# Mutating a nanobody against the ribosomal silencing factor RsfS

The nanobody covers a mixed surface on RsfS from Bacillota: hydrophobic side chains from strands and helices, bordered by serine-bearing loops and scattered charges. Every structure and effect on binding described here comes from computation, not experiment.

Target sequence: MTSLELAKEAVQILDKKKGMDLKLIGIRDISVLADYFVIATGTSSTHVKALADEVEFQLKERHSIATEHTEGYRSNSWILLDYGNVIVHVFTEESRAFYDLDRLWQDGETVDITEILKANEE

Starting nanobody: QLQLVETGGGLVKPGGSLRLSCVVSGFISELGLNAWVRQAPGKELEWVSDILSNGLLTYYADSVKGRFTISTDNAKNTLYLQMSSLKPEDTAVYYCARKQTEGDEPGEYWGQGTQVTVSS

Predicted starting complex, target first:
């Protein structure tokens, strides 16, 4: 499965679990370590954990794909799931504002996720 | 509590190079955002460069792209700024900063700064 296919599936999972402010950003041209960031916001630390857990569960069940590394489960304010070429970031709204990471990926390529979001509405 | 200490500043001629170091001590979470920020005389703070703790993504201000490189050595808990092709406009106090939300005192932490002067 390609990195883009994996990233899009993570977006679908996060959207189904009611993640907010979803973004898929191609970062291959600005990072040597990864190809895509998937970014979502949860309404609370409990929701952030639920979102991250659902991504891990579904990717393992669907494709036998596990994270190589995870960070942030102590506070659940920012959870990072490392799938090698795809990195999933789940923030509370407060932590997303606090870190203000937009400048880090502003030169990345935003991937259109509109079709994924429409498909999940059904 | 987190403590940050910058070193490596000094006087250098235009076109020269310097490497700034920032040693971080205290509770250091795996997740965090590290930055170099500078303040030239009479100017506002300018965010020069950022790096995620895991090194996955970096940011550079347009004024320093191609000339400055941010990096980390996590074994030494040290953040670096390699500066080359220095210009008089780079004269400033350079601060390292770190944001983290885990540990005993989550928040934004700053060093005391190191002076860089670029002059003939």
């Amino acid at each position: 499965m390609t990195s883009l296919e994996l990233a899009k599936e993570a977006v679908q999972i996060l959207d189904k679990k009611k993640g907010m402010d979803l973004k898929l950003i191609g970062i291959r041209d600005i990072s040597v370590l990864a190809d895509y960031f998937v970014i979502a916001t949860g309404t609370s630390s409990t929701h952030v954990k639920a979102l991250a857990d659902e991504v891990e569960f579904q990717l393992k069940e669907r494709h036998s794909i596990a994270t190589e590394h995870t960070e942030g489960y102590r506070s659940n304010s920012w959870i990072l799931l490392d799938y090698g070429n795809v990195i999933v970031h789940v923030f509370t709204e407060e932590s997303r504002a606090f870190y203000d990471l937009d400048r880090l990926w502003q030169d990345g390529e935003t991937v259109d996720i509109t079709e994924i979001l429409k498909a999940n509405e059904e | 509590q987190l403590q940050l200490v910058e070193t490596g500043g000094g006087l250098v001629k235009p076109g020269g190079s310097l490497r700034l170091s920032c040693v971080v001590s205290g509770f250091i979470s795996e997740l965090g955002l590290n930055a170099w920020v500078r303040q030239a005389p009479g100017k506002e703070l300018e965010w020069v460069s950022d790096i995620l703790s895991n090194g996955l993504l970096t940011y550079y201000a347009d004024s320093v792209k191609g000339r400055f490189t941010i990096s980390t050595d996590n074994a030494k808990n040290t953040l670096y700024l390699q500066m080359s092709s220095l210009k008089p406009e780079d004269t400033a106090v350079y601060y390292c900063a770190r944001k983290q939300t885990e540990g005993d005192e989550p928040g934004e932490y700053w060093g005391q700064g190191t002076q860089v002067t670029v002059s003939s």

Numbering is sequential along each chain, with no antibody scheme. At the start, CDR1 lies against target Glu71, Trp78 and Leu80, CDR2 covers target Phe37, Arg103 and Leu104, and CDR3 reaches target Ser75, Ser77, Phe98 and Tyr99. All mutations are in the binder, each made on the running best.

## Round 1: G103D/D104G/P106L

Versus the starting design, G103D/D104G/P106L is predicted to bind better. In CDR3, Pro106 has no lasting contact, whereas Leu106 rests against target Glu94, Ser95 and Phe98. Binder Asp103 finds no steady partner, and Gly104 only grazes target Ser75. The new helix packing is a plausible cause, though the mutations are not separated. All three carry forward.

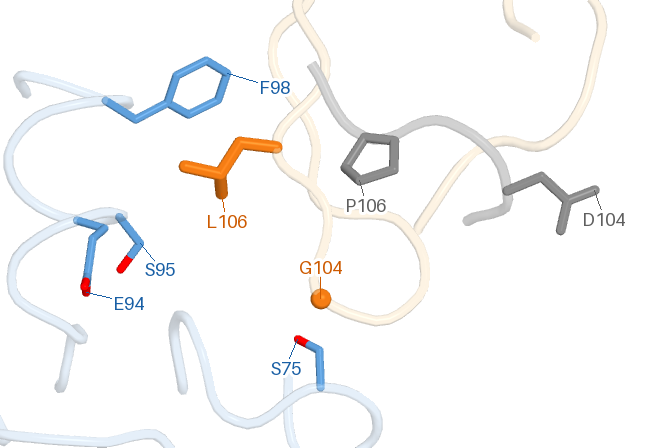
P106L and D104G near target Ser75, Glu94, Ser95 and Phe98, with the old binder overlaid on the new pose, old side chains gray, new ones orange and target residues blue. The close-ups each come from a single predicted structure, whose polar contacts are dashed; the description keeps to bonds found in a majority of the models.

## Round 2: L33F/L57P/G104R

Status of L33F/L57P/G104R: predicted affinity sharply diminished. Binder Phe33 adds contact with target Trp78 and Tyr99, but Pro57 trades leucine's packing against target Ile30, Phe37 and Leu104 for a backbone hydrogen bond to Ser31. Binder Arg104 has no steady contact, and Asp50 loses its salt bridge to target Arg103. Disruption of CDR2 may outweigh the gains. The set is dropped.

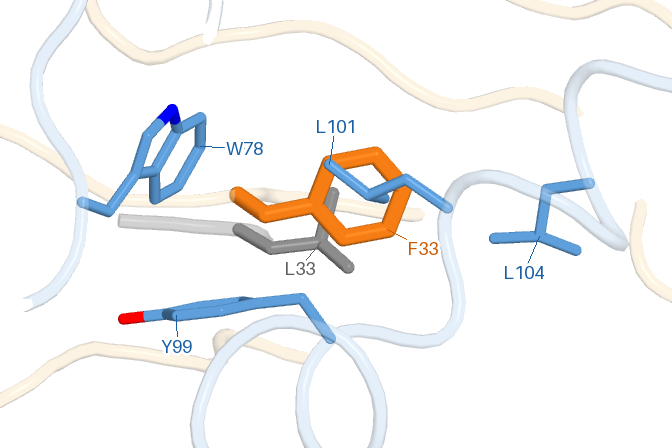
L33F among target Trp78, Tyr99, Leu101 and Leu104.

## Round 3: G32Y

If G32Y is introduced, binding is expected to stay about the same. Like glycine, tyrosine at this CDR1 position only brushes target Trp78, so the ring seems to add little. Gly32 stays.

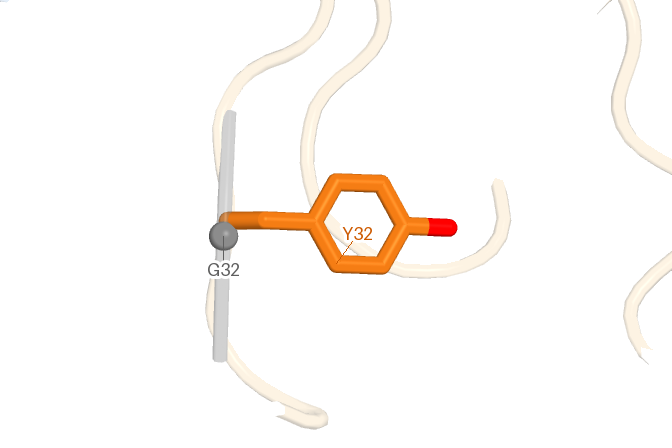
G32Y, with no target residue close enough to be drawn.

## Round 4: T58I/T101D/G107V

T58I/T101D/G107V leaves the nanobody a stronger predicted binder. In CDR3, Thr101 hydrogen-bonds to target Ser77 and Tyr99; Asp101 bonds to target Ser75 and Ser77 while keeping the backbone bond to Tyr99. A carboxylate may suit these serine hydroxyls, although its share is not isolated. Binder Ile58 has no lasting contact, and Val107 skims target Phe98. This becomes the running best.

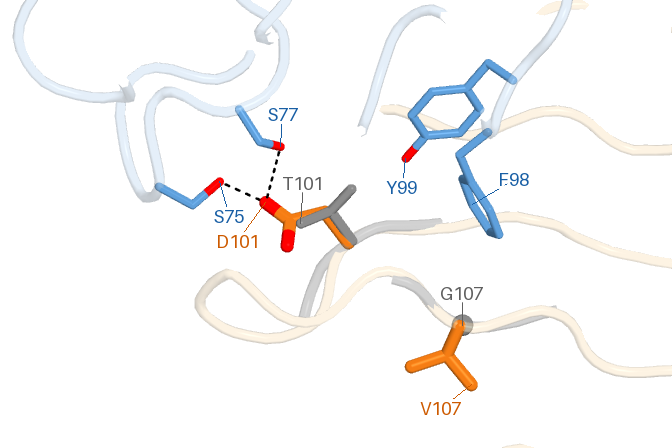
T101D and G107V with target Ser75, Ser77, Phe98 and Tyr99.

## Round 5: E108L

The computed effect of E108L on binding is neutral. Both side chains at this CDR3 position lean on target Phe98, suggesting that glutamate's aliphatic stem already supplies the useful packing. Glu108 stays.

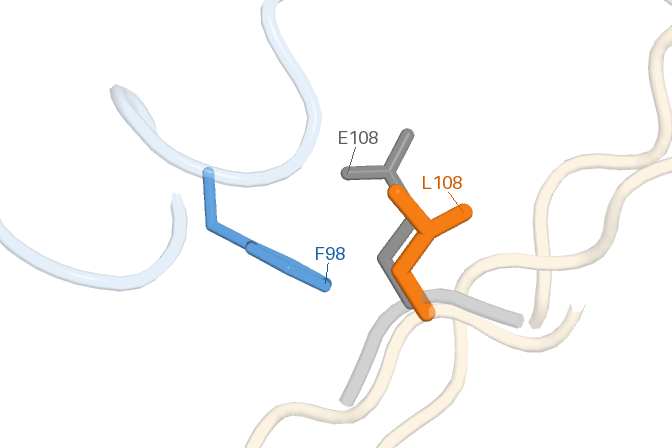
E108L beside target Phe98.

## Round 6: D50E/Y59F/D101P

Versus the running best, D50E/Y59F/D101P is predicted to bind far worse. In CDR2, Glu50 keeps the salt bridge to target Arg103, while Phe59 loses touch with that arginine. Binder Pro101 meets target Ser75 but forfeits the hydrogen bonds to Ser75, Ser77 and Tyr99. Proline has neither a carboxylate nor a backbone NH, which may explain much of the loss. None is kept.

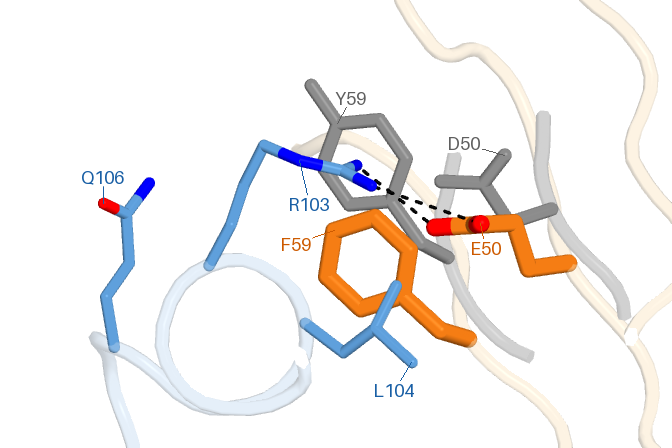
Y59F and D50E near target Arg103, Leu104 and Gln106.

## Round 7: E30I/K99S/Q100R

Status of E30I/K99S/Q100R: computed affinity greatly diminished, with no reliable placement of the binder. Beforehand, binder Glu30 touches target Glu71, and binder Lys99 lies along target Phe98 and Tyr99, hydrogen-bonding to the Phe98 backbone. Binder Gln100 is marginal. Shortening the lysine could remove an anchor, but the new contacts are unknown. The set is discarded.

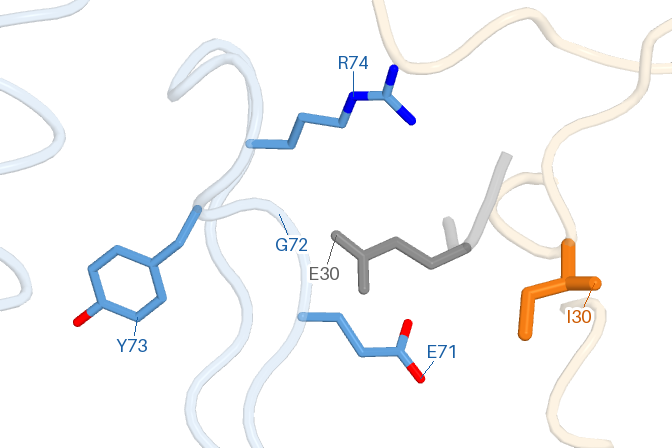
E30I, overlaid on the earlier design's pose, near target Glu71, Gly72, Tyr73 and Arg74.

## Round 8: L57F

If L57F is introduced, modelled binding stays about level. This CDR2 phenylalanine keeps leucine's contacts with target Ile30, Phe37, Leu104 and Trp105 and adds Ile27 and Ser31. Binder Leu56 loses its backbone hydrogen bond to target Ser31, perhaps cancelling the gain. Leu57 stays.

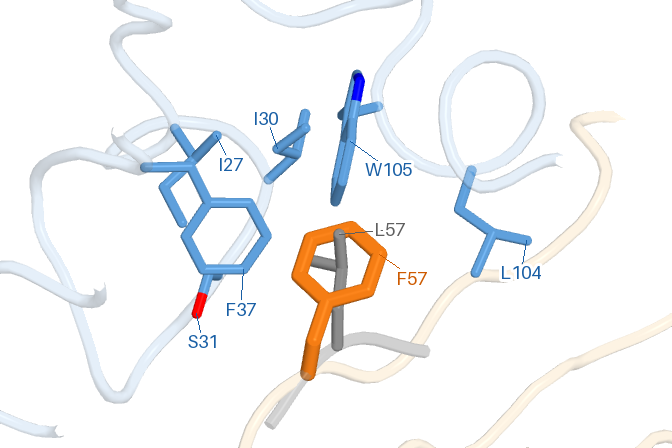
L57F among target Ile27, Ile30, Ser31, Phe37, Leu104 and Trp105.

## Round 9: G55A/G104D/L106T

G55A/G104D/L106T leaves a much weaker binder in the prediction. Binder Ala55 and Asp104 remain peripheral, like the glycines they replace. Binder Thr106 touches target Phe98 and Tyr99 but no longer Glu94 or Ser95. The shorter, polar side chain may cover the helix poorly, and replacing glycines may strain the loops. The running best stands.

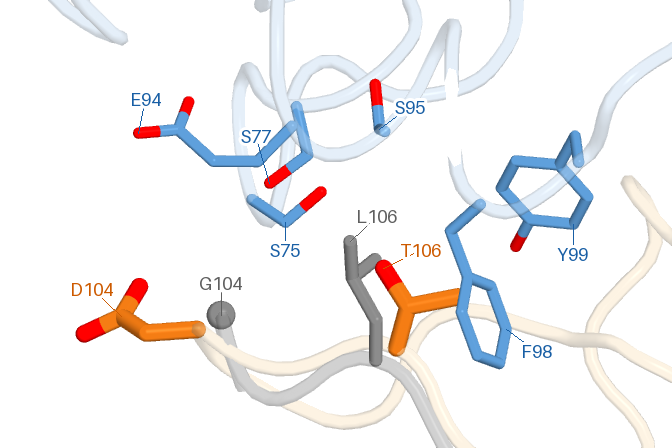
L106T and G104D near target Ser75, Glu94, Ser95, Phe98 and Tyr99.

## Round 10: E30Y/Y59E/Q100M

The predicted effect of E30Y/Y59E/Q100M is neutral. Binder Tyr30 still meets target Glu71, and Met100 remains marginal in CDR3. Binder Glu59 retains target Leu104, loses Arg103 and approaches the like-charged Asp107. These positions appear tolerant, though opposing effects could cancel. Nothing carries forward.

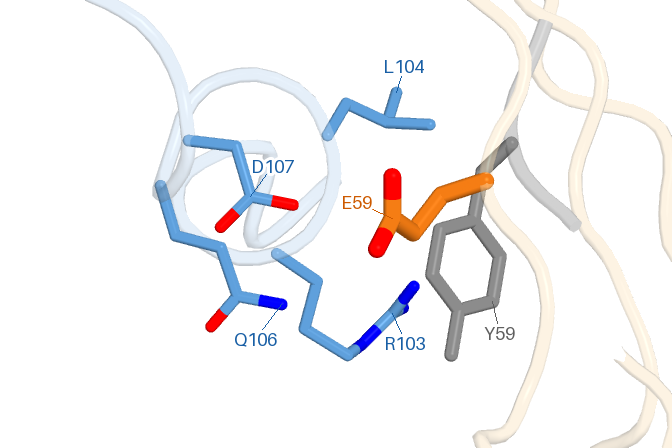
Y59E near target Arg103, Leu104, Gln106 and Asp107.

## Round 11: D50R

Versus the running best, D50R is expected to bind worse. This CDR2 position still touches target Leu104, but the salt bridge to target Arg103 gives way to neighboring positive charges. As a lone mutation, it suggests that charge complementarity matters here. Asp50 stays.

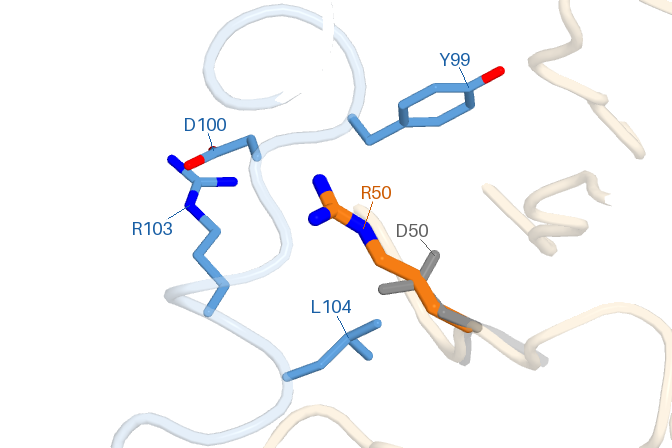
D50R beside target Tyr99, Asp100, Arg103 and Leu104.

## Round 12: L31D

Status of L31D: predicted affinity diminished. In CDR1, Leu31 nestles against target Glu71, Trp78 and Leu80. Aspartate gives up that packing and brings a negative charge near the glutamate, both probably unfavorable. Leu31 stays.

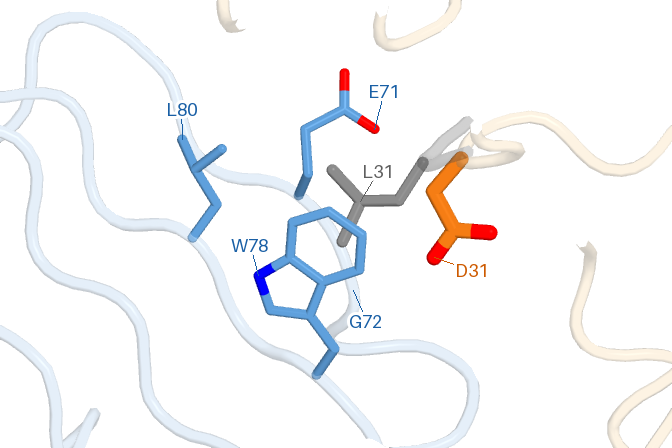
L31D near target Glu71, Gly72, Trp78 and Leu80.

## Round 13: S53L

If S53L is introduced, binding is predicted to improve. Ser53 in CDR2 has no steady partner, whereas leucine reaches target Leu80, plausibly extending the hydrophobic cover that binder Leu31 provides. Nearby packing also shifts: binder Leu52 trades target Leu101 for Leu104, and binder Leu56 gains target Phe37. S53L joins the running best.

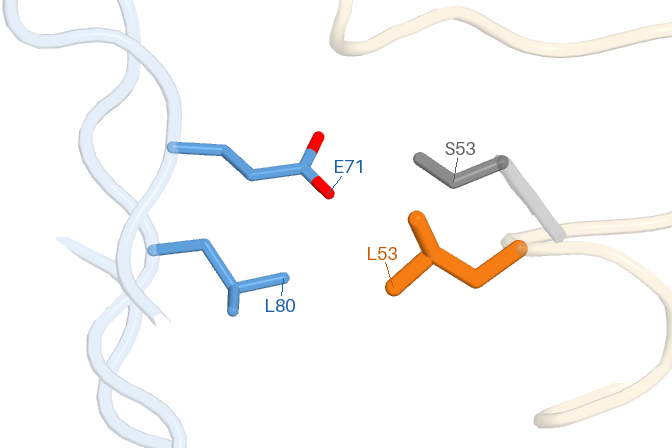
S53L beside target Glu71 and Leu80.

## Round 14: I58T/D103G/G104D

I58T/D103G/G104D leaves a weaker predicted binder. These reversions to starting residues involve glancing contacts at most, before or after. Elsewhere, binder Leu52 and Leu56 both lose target Phe37. The direct contacts do not explain the result, so loop shape may be involved. The reversions are dropped.

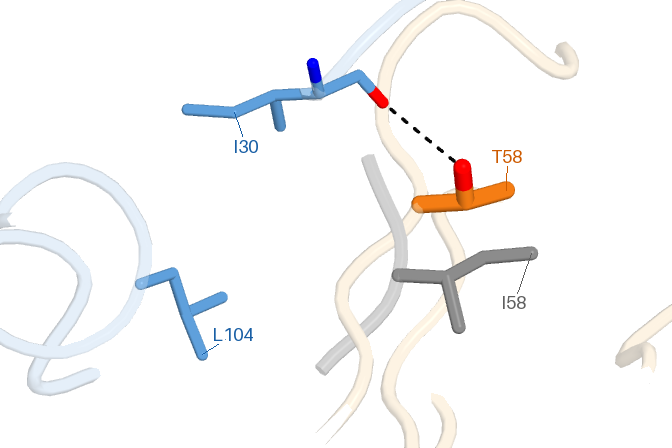
I58T near target Ile30 and Leu104.

## Round 15: L56M/Q100I/V107F

The modelled effect of L56M/Q100I/V107F on binding is negative. In CDR2, Met56 keeps leucine's contacts with target Ser31, Leu33 and Phe37 and adds Ala34 and Ile87. Binder Ile100 and Phe107 still only skim the surface. The contacts offer no clear reason for the decline, and the set is dropped.

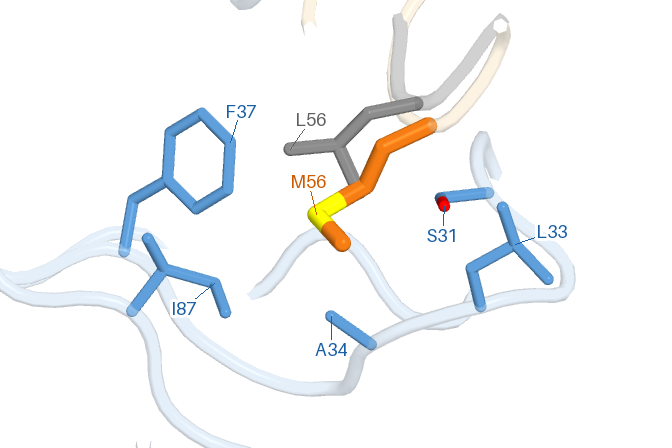
L56M among target Ser31, Leu33, Ala34, Phe37 and Ile87.

## Round 16: E30D/L106F/V107K

Versus the running best, E30D/L106F/V107K is computed to bind worse. Binder Asp30 stays beside the like-charged target Glu71, and Lys107 remains peripheral in CDR3. Binder Phe106 adds target Ser77 to leucine's contacts, but binder Glu108 loses target Phe98. Any of the mutations could contribute, and none is kept.

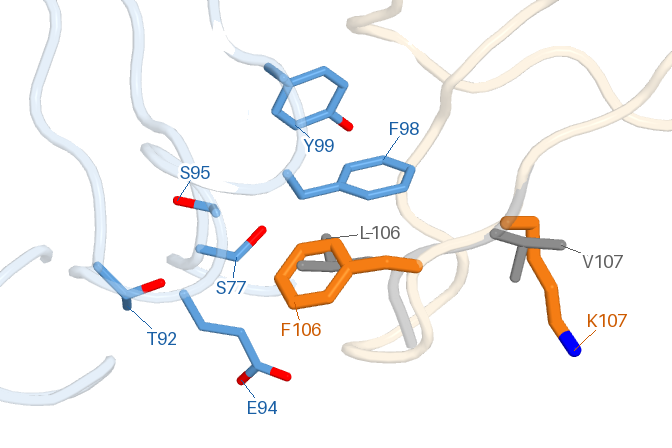
L106F and V107K near target Ser77, Glu94, Ser95 and Phe98.

## Round 17: L31A/D50Y/L57Y

Status of L31A/D50Y/L57Y: predicted affinity steeply diminished. Binder Ala31 hardly reaches target Glu71 and Trp78 and loses Leu80. Binder Tyr50 cannot form the salt bridge to target Arg103, and binder Tyr57 gains target Ser31 but loses Ile30 and Leu104. Several anchors probably weaken together. The running best is unchanged.

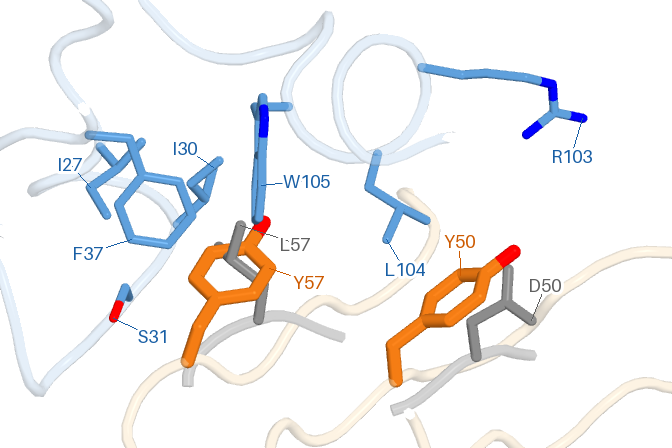
L57Y and D50Y with target Ile30, Ser31, Phe37, Arg103, Leu104 and Trp105.

## Round 18: L106F

If L106F is introduced alone, binding is expected to weaken. The ring again keeps target Glu94, Ser95 and Phe98 and adds Ser77, while binder Glu108 again loses target Phe98. Framework Trp47 also parts from target Arg103. Extra bulk may displace neighboring contacts, which could also account for round 16. Leu106 stays.

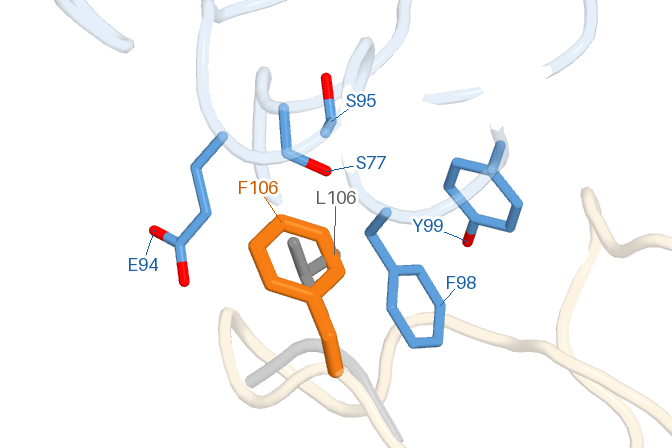
L106F among target Ser77, Glu94, Ser95, Phe98 and Tyr99.

## The overall best and what the target favors

The best design, from round 13, carries S53L/T58I/T101D/G103D/D104G/P106L/G107V. It is predicted to bind far better than the start, with a confidently modelled interface.

Final sequence: QLQLVETGGGLVKPGGSLRLSCVVSGFISELGLNAWVRQAPGKELEWVSDILLNGLLIYYADSVKGRFTISTDNAKNTLYLQMSSLKPEDTAVYYCARKQDEDGELVEYWGQGTQVTVSS

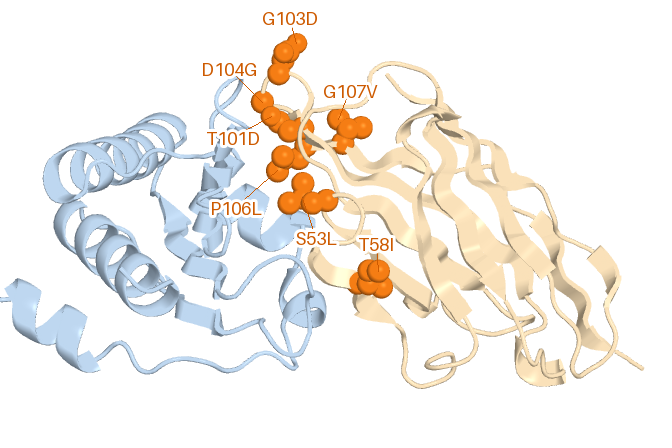
The final complex, with the target pale blue, the binder pale orange and side chains that differ from the start as orange spheres.

The predictions favor a leucine-rich binding face. Binder Leu31 and Leu53 cover the patch around target Leu80, while binder Leu52, Leu56 and Leu57 gather around target Phe37; phenylalanine is also tolerated at binder position 57. Against the target helix carrying Phe98, binder position 106 favors leucine over phenylalanine, and possibly over threonine or proline.

Polar anchors complete the interface: an acid at binder position 50 facing target Arg103 and, on evidence from combined mutations, binder Asp101 at the target serines and binder Lys99 at the target Phe98 backbone.

The predictions disfavor a positive charge at binder position 50 and an acid at 31. Less certainly, they argue against proline at binder positions 57 and 101 and against replacing binder Gly104. Larger side chains appear most useful where they reach hydrophobic surface while leaving these anchors in place.